Editing an Antibody Fv Against a Bacterial DUF5615 Domain-Containing Protein

The target, a bacterial DUF5615 domain-containing protein: MRILIDECLDWRLCRSFAEHECSSVGKTGWNGLRNGELLEKAQTYFDVFLTGDRNLTFQQQLSEFDIAIVVLQAETIQLQQILRLIPKVLTLLPTLKPGQVVYVSS

The starting antibody Fv: VH: QVQLVQSGAEVKKPGASVKVSCKASGYTFTNSAIEWVRQAPRQGLEWMGEIRNFLNHVRLNQKFKDRVTMTRDTSTSTVYMELSSLRSEDTAVYYCARNRLIIPSIYWGQGTLVTVSS VL: DIVMTQTPLSLSVTPGQPASISCRSSQSHVYSDGFYLIYWYLHKPGQPPQLLIYEASFRASGVPDRFSGSGSGTDFTLKISRVEAEDVGVYYCMQILRGIRTFGGGTKVEIK

Structure prediction before any mutation:
């Protein structure tokens, strides 16, 4: 699976996706794109967008994009707290559909 | 090394169907999408669509929506493009291509000539 | 429906001279970061197409620095600073918009 890590999350999360192709918004050079613009570019190259932004769904019509969105719901976006959610994310990946938004919490 | 190997040339009659295969090797098949591009004689390149190998999601050029089916077999790392109701203008070389993250269509198959004639 | 219009249709260039190929889109998206999903390919006889430029201005790996891309809005340009014999072929622009790829009609480049 081709996975994009949102700018707000630590890019080292890609180490948890060794069986997949993973990149971050920072490594693509897409820093500063608005969420709709980011998703339009990302849907071309990626299957899944990982974010901590719980308000993303209120800002955009996410079903119009050919990318699945996984919203990580931890107390903070610190790496150690997000890493606790990754086993659930890995189990979830095969079930994702384009345009789907899925919330992952402890 | 990344390799895309396509099935051999085919000769078809109008109204028939053709199914072209593209076998991938040298990378994890489910970490990619495969695009199909064709070129008719003395014509330009034409994008037909893409298949995302992990989720089996297909996006098609509207021109071909009713005549093209794209499928994949993860066990053989192979993508298929089937074009139905063939016409003489479908005579072309058909290419499969693989994206690499933010770089589209960087690895290409050798091409498959499909000739439609009566 | 998106149309990509390339000019000129063909170009005959003296070796070592510059060449310029234009591509106009009937519809494009201006991103707030200033980047575009515009791509340039070279198609040589007997070979698959080769990517030269991605996102309007970035050279693909292994592409000589005599190739450069630029443009904004609906107008994009590929420049070859010094045309060499190996640059002969048909050049295509391509746009990705809302996941749909559209190629231009092509520009044939020949050596005089």

Binder residues carry the prefix HC for heavy chain or LC for light chain, and residues without a prefix belong to the target. Numbering runs sequentially along each chain, not by an antibody scheme. All structures and outcomes here are computed from predicted interfaces, and none is measured.

The site spans loops and helices. In the starting design, CDR-H1 meets M1 and the stretch from E19 to E21, while CDR-H2 reaches the acidic D47 and D66 and a nonpolar patch of M1, P94, L96 and P98. CDR-H3 lies against T28, W30, Y45 and F46, and the light chain covers the helix from E37 to Y45. Each design is made from, and compared with, the best so far, called the reference.

What happens with HC R52D, which reverses a charge in CDR-H2? The edit is expected to reduce affinity sharply. HC R52 forms a salt bridge with D47 and hydrogen bonds to the backbone of Q43, F46 and D66, despite lying near the positive R2. With aspartate, the model cannot place the binder reliably. A short, negative side chain cannot donate those bonds and is probably repelled by D47 and D66. The starting design remains the reference.

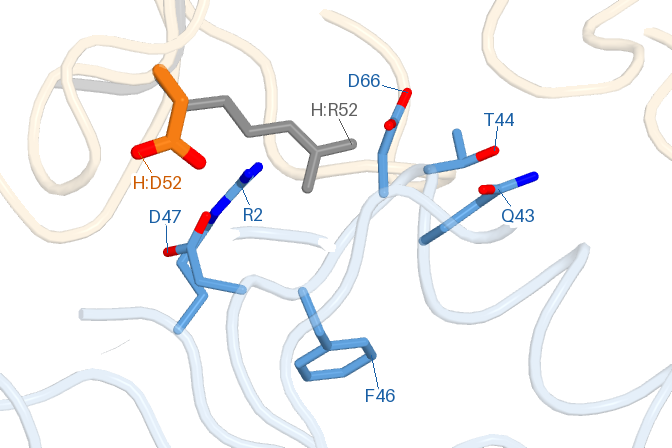
HC R52D is laid onto the earlier design's pose near R2, Q43, F46, D47 and D66, with the old side chain gray, the new one orange and target residues blue. The close-ups each come from a single predicted structure, whose polar contacts are dashed; the text counts only contacts that most of the models share.

How does the binder fare with HC H57Y in CDR-H2 and HC I102L in CDR-H3? It is more likely to bind, by the model, and becomes the reference. HC H57 rests against P98; the tyrosine keeps that contact and also reaches D66, forming a hydrogen bond. HC L102 covers T28, W30, Y45 and F46 as the isoleucine does, but lacks its backbone hydrogen bond to Y45. Elsewhere, HC F54 gains H20 and LC E55 loses its bond to W30. The new link to D66 is a plausible benefit, though neither edit is tested alone.

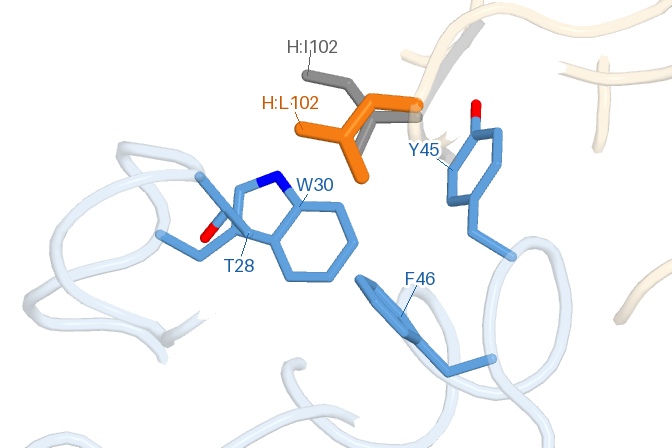
HC I102L is shown among T28, W30, Y45 and F46.

What comes of shortening two CDR-L3 side chains with LC I96V and LC L97V? Predicted affinity is about the same, so the reference stands. LC V96 still lies against T44, and LC position 97 only grazes E40 with either residue. HC L101 picks up a contact with R2. The extra carbon in each original side chain appears to contribute little.

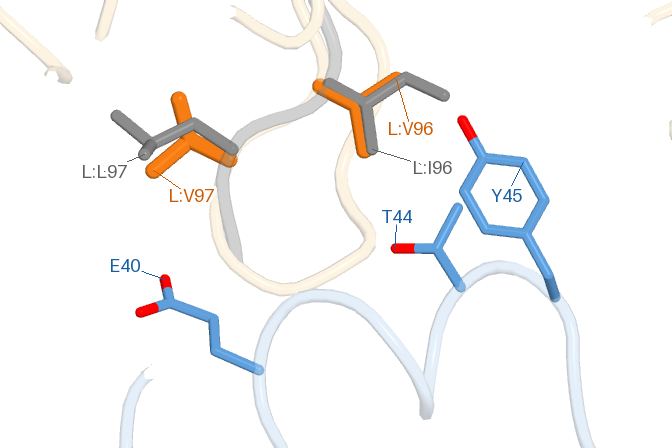
LC I96V and LC L97V appear beside E40, T44 and Y45.

How does LC G99S, also in CDR-L3, compare? It is computed to be neutral and is not kept. The glycine sits at the fringe of Q43 and T44, whereas the serine forms a hydrogen bond to D66. That bond may do little more than replace the ones both groups would make with water.

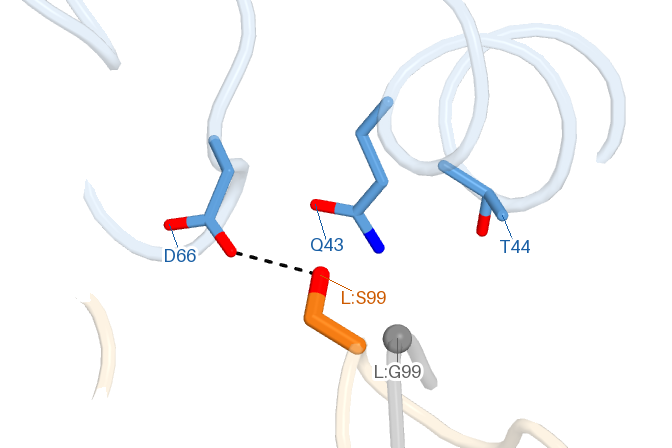
LC G99S is drawn with Q43, T44 and D66.

What is the effect of HC F54V in CDR-H2 together with LC E55Q in CDR-L2? The pair is computed to be strongly unfavorable and is dropped. The ring of HC F54 spans M1, H20, L93 and P94, but valine reaches only M1. Hydrogen bonds from HC T30 to M1 and from HC R52 to F46 also disappear. LC position 55 has only marginal contact before and after, so losing the ring is the likelier cause, although the edits are not separated.

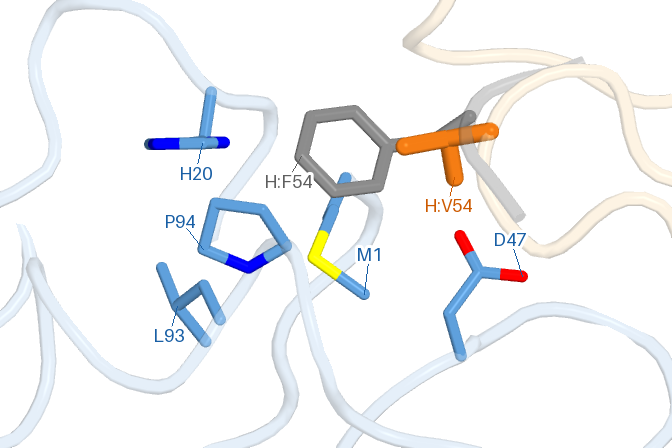
HC F54V is shown with M1, H20, L93 and P94.

Where do HC N31M in CDR-H1 and HC L55V in CDR-H2 leave the design? By the model it is far less likely to bind, and the reference holds. HC N31 hydrogen bonds to the backbone of M1 and E19, and HC L55 nestles against M1 and L96. The variant has no dependable predicted placement, so its contacts are unknown. Methionine cannot reproduce the amide's bonds and valine has less reach than leucine; either or both could be responsible.

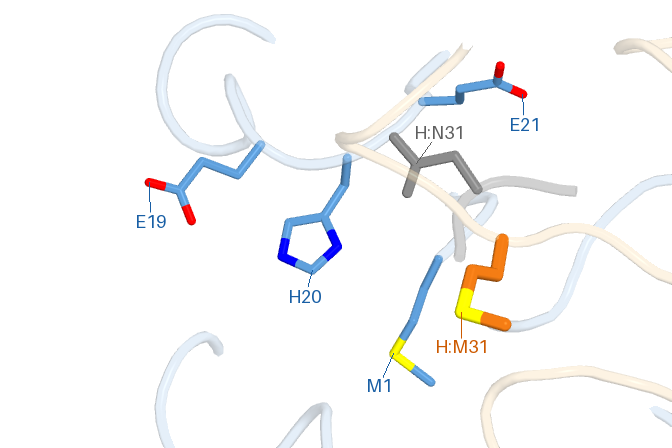
HC N31M appears alongside M1, E19, H20 and E21.

What follows from HC R52N in CDR-H2 with LC F58N in CDR-L2? A large drop in affinity is expected, and neither edit is kept. Again the model finds no trustworthy arrangement of the complex. LC F58 has no consistent target contact in the reference, while HC R52 ties together Q43, F46, D47 and D66. Taken with the aspartate result, this suggests that the site needs arginine's length, charge and hydrogen bond donors.

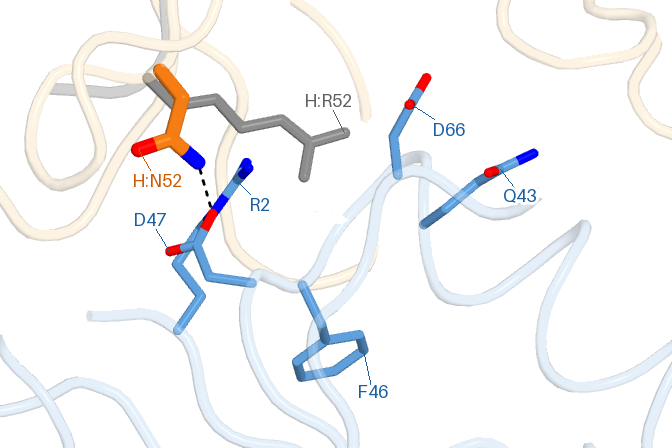
HC R52N is drawn with R2, Q43, F46, D47 and D66.

What do HC T30L in CDR-H1 and HC S105M in CDR-H3 do? Together they are expected to enhance affinity, and this design becomes the reference. HC L30 keeps the threonine's backbone-to-backbone hydrogen bond with M1, and HC position 105 has no lasting target contact as either serine or methionine. Both side chains become more hydrophobic, but the contacts do not explain the gain.

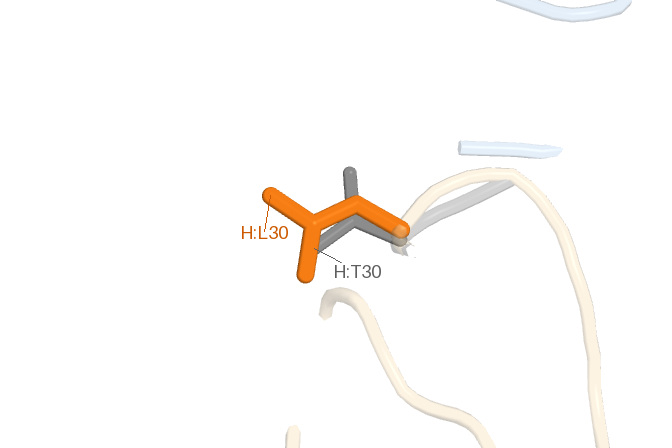
HC T30L is shown with no target residue close enough to draw.

How does the interface respond to HC L55W in CDR-H2? The edit is computed to be unfavorable and is set aside. Tryptophan keeps leucine's contacts with M1 and L96, adds D47, A68, K97 and P98, and hydrogen bonds to the L96 backbone. However, HC L30 loses its bond to M1 and HC F54 loses H20. The large ring may gain its own contacts by displacing its neighbors.

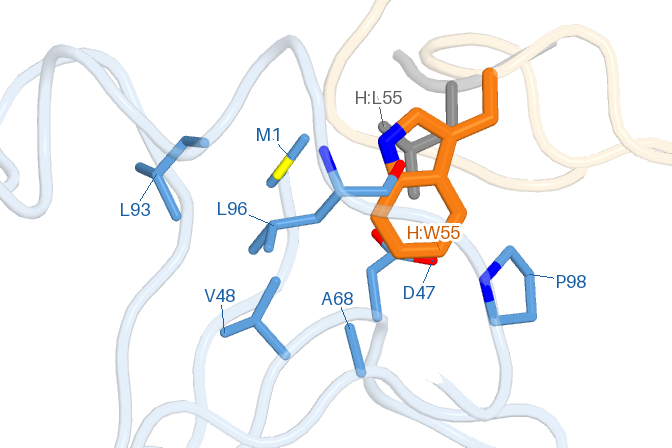
HC L55W is shown among M1, D47, A68, L96 and P98.

What about HC L55Y combined with LC S32W in CDR-L1? This pair is expected to reduce affinity, leaving the reference unchanged. HC Y55 adds D47 and P98 to leucine's contacts and bonds to the D47 backbone, but the bond from HC L30 to M1 is lost. LC W32 leans on E37 without serine's hydrogen bonds, and LC D33 loses its salt bridge to K41. New contacts from LC F35 to K41 and LC E55 to Y45 apparently do not compensate. Either enlargement could carry the cost.

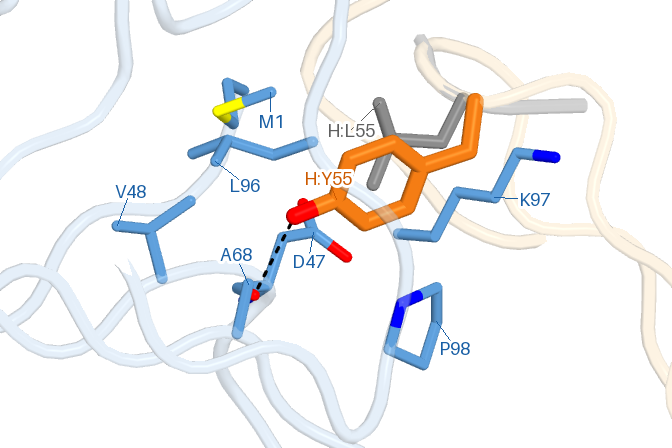
HC L55Y is drawn with M1, D47, L96 and P98.

What does LC V30H in CDR-L1 do? The model finds binding about as likely as before, and the edit is not adopted. Valine and histidine both only skim E37, which suggests a peripheral position. LC Y31 loses a hydrogen bond to E40 with no evident penalty.

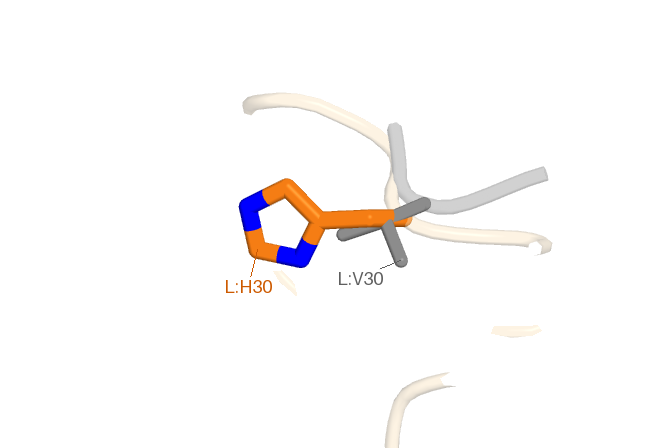
LC V30H appears with no target residue near enough to include.

How does HC Y57R in CDR-H2 fare? It is computed to be highly unfavorable, so tyrosine stays. Arginine retains P98 and forms a salt bridge with D66 in place of tyrosine's hydrogen bond and close packing there. Meanwhile HC L55 shifts from M1 toward D47 and P98, HC L30 loses its bond to M1, and HC F54 loses H20. The charge pair seems to be a poor trade for the disturbed fit around the target's N-terminus.

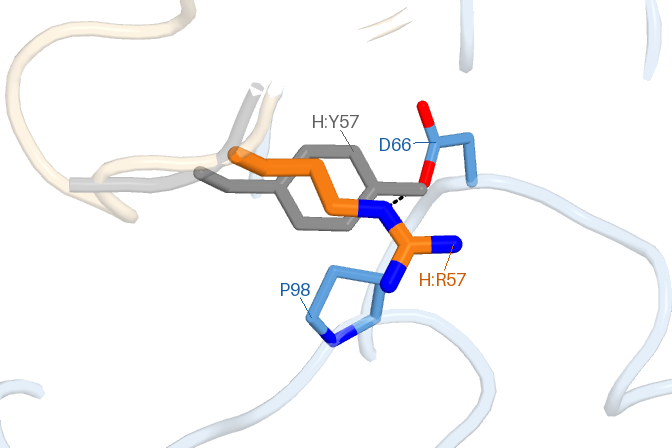
HC Y57R is shown beside D66 and P98.

What results from HC Y57D with HC R59K, both in CDR-H2? The design is less likely to bind, by the model, and is discarded. HC D57 touches P98 but no longer engages D66, whose charge it shares. HC K59 preserves the salt bridge to D66 without arginine's packing. HC L55 also trades M1 and L96 for D47 and P98, and HC F54 loses H20. Both designs that replace HC Y57 show such shifts, hinting that its ring helps seat the loop.

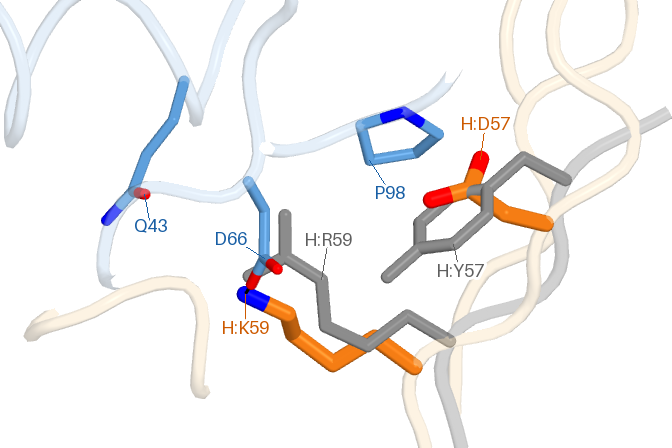
HC Y57D and HC R59K are drawn with Q43, D66 and P98.

What happens when HC F54Y adds a hydroxyl in CDR-H2? The edit is expected to enhance affinity and joins the reference. Tyrosine keeps phenylalanine's contacts with M1, H20 and P94 and adds L93, which the phenylalanine does not reach in the preceding reference. No new hydrogen bond appears, so the benefit probably comes from filling this largely nonpolar patch more completely.

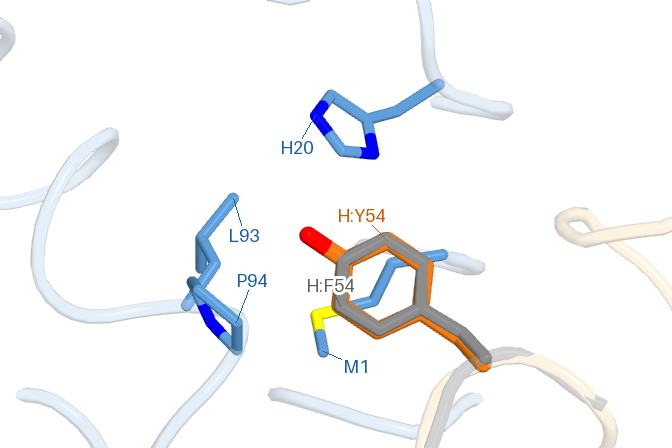
HC F54Y is shown among M1, H20, L93 and P94.

How does HC L55W perform with the adjacent HC N56G? The combination is computed to be unfavorable and is not carried forward. HC W55 extends beyond M1 and L96 to D47, V48, A68, K97 and P98 and bonds to the L96 backbone, while HC Y54 loses H20 and L93. HC position 56 has no persistent target contact in either form. Any flexibility from glycine seems insufficient to accommodate both rings.

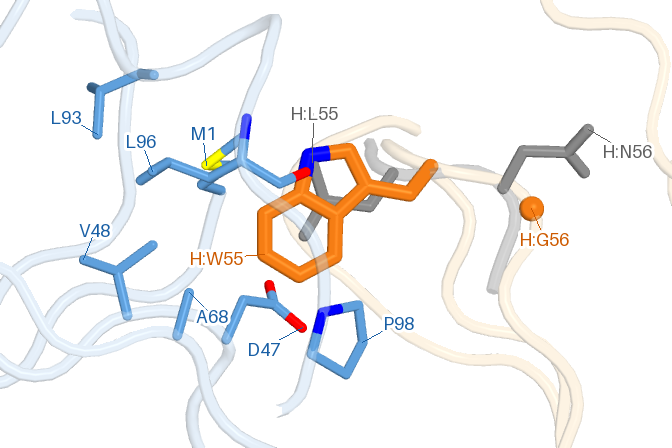
HC L55W and HC N56G appear with M1, D47, V48, A68, L93, L96 and P98.

What if HC L55W is paired with HC I106Q in CDR-H3? Affinity is expected to fall, and the reference stays. HC position 106 makes no regular target contact before or after. The tryptophan again spreads beyond leucine's footprint, bonding to the backbone of L93 and L96, and HC R52 gains a salt bridge with D47. Against this, HC Y54 loses L93 and HC L30 loses its bond to M1, which again suggests crowding.

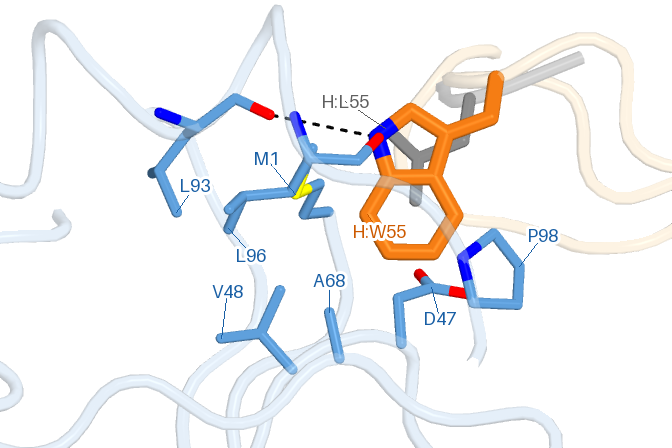
HC L55W is drawn near M1, D47, L93 and L96.

What does HC L55W do alone, now that its neighbor is HC Y54? By the model it makes binding less likely, so leucine is retained. The indole bonds to the backbone of L93 and L96, HC R52 gains the D47 salt bridge, and HC L102 gains a backbone bond to Y45. Yet the links from HC Y54 to L93 and from HC L30 to M1 are lost. Tryptophan is therefore enough to cause a predicted loss beside either aromatic neighbor.

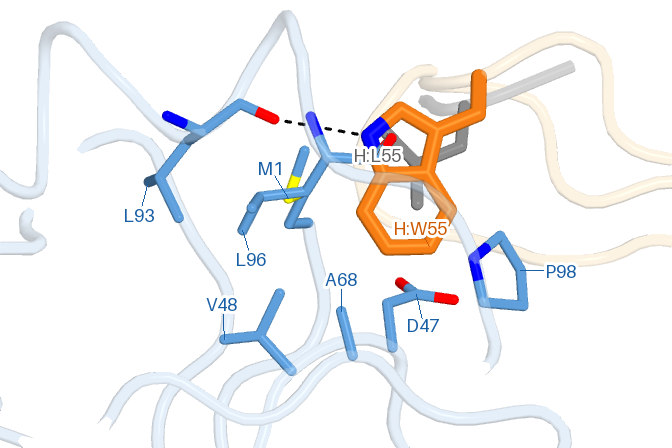
HC L55W is shown with M1, V48, A68, L93 and L96.

How does HC L55W fare alongside LC H29Y in CDR-L1? The pair is expected to reduce affinity and is not kept. LC H29 only brushes E40, whereas the tyrosine settles against E37. HC W55 makes the same broad contacts as it does alone, with the same losses at HC L30 and HC Y54. The added light chain contact apparently cannot offset the tryptophan.

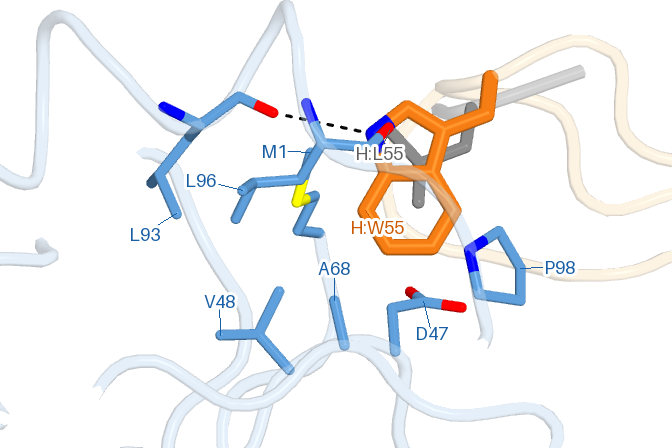
HC L55W appears among M1, D47, L93, L96 and P98.

The best design overall carries HC T30L, HC F54Y, HC H57Y, HC I102L and HC S105M, with the light chain unchanged. By the model it is far more likely to bind than the starting design, and its interface is predicted with moderate confidence.

Its sequence: VH: QVQLVQSGAEVKKPGASVKVSCKASGYTFLNSAIEWVRQAPRQGLEWMGEIRNYLNYVRLNQKFKDRVTMTRDTSTSTVYMELSSLRSEDTAVYYCARNRLLIPMIYWGQGTLVTVSS VL: DIVMTQTPLSLSVTPGQPASISCRSSQSHVYSDGFYLIYWYLHKPGQPPQLLIYEASFRASGVPDRFSGSGSGTDFTLKISRVEAEDVGVYYCMQILRGIRTFGGGTKVEIK

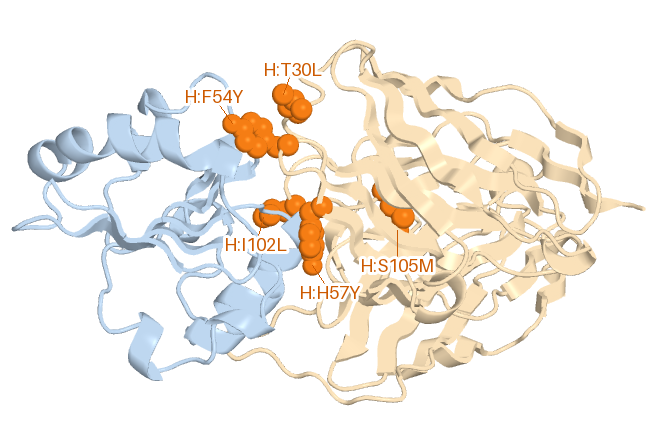
The whole final complex is shown with the target pale blue, the binder pale orange and the side chains that differ from the start as orange spheres.

Against this target, the predictions favor an interface built around CDR-H2. They call for arginine at HC 52 to bond to the backbone of Q43, F46 and D66, an aromatic ring at HC 54, preferably tyrosine, to cover M1, H20, L93 and P94, and a medium-sized leucine at HC 55 against M1 and L96. Tyrosine is favored at HC 57, bridging D66 and P98 while HC R59 pairs with D66.

Around that core, the favored design holds the N-terminus through the HC L30 backbone and the amide of HC N31, and places the aliphatic HC L102 against W30, Y45 and F46. LC Y31, LC S32 and LC D33 supply polar partners for E40, E37 and K41. HC L30, HC L102 and HC M105 are supported only as members of paired edits, and the edits tried at LC 30, LC 96, LC 97 and LC 99 make little predicted difference.

The predictions argue against short side chains at HC 52 or HC 54, charged ones at HC 57, and bulky aromatics at HC 55. They favor side chains that fit while preserving their neighbors' contacts around M1, even over those that make more contacts of their own.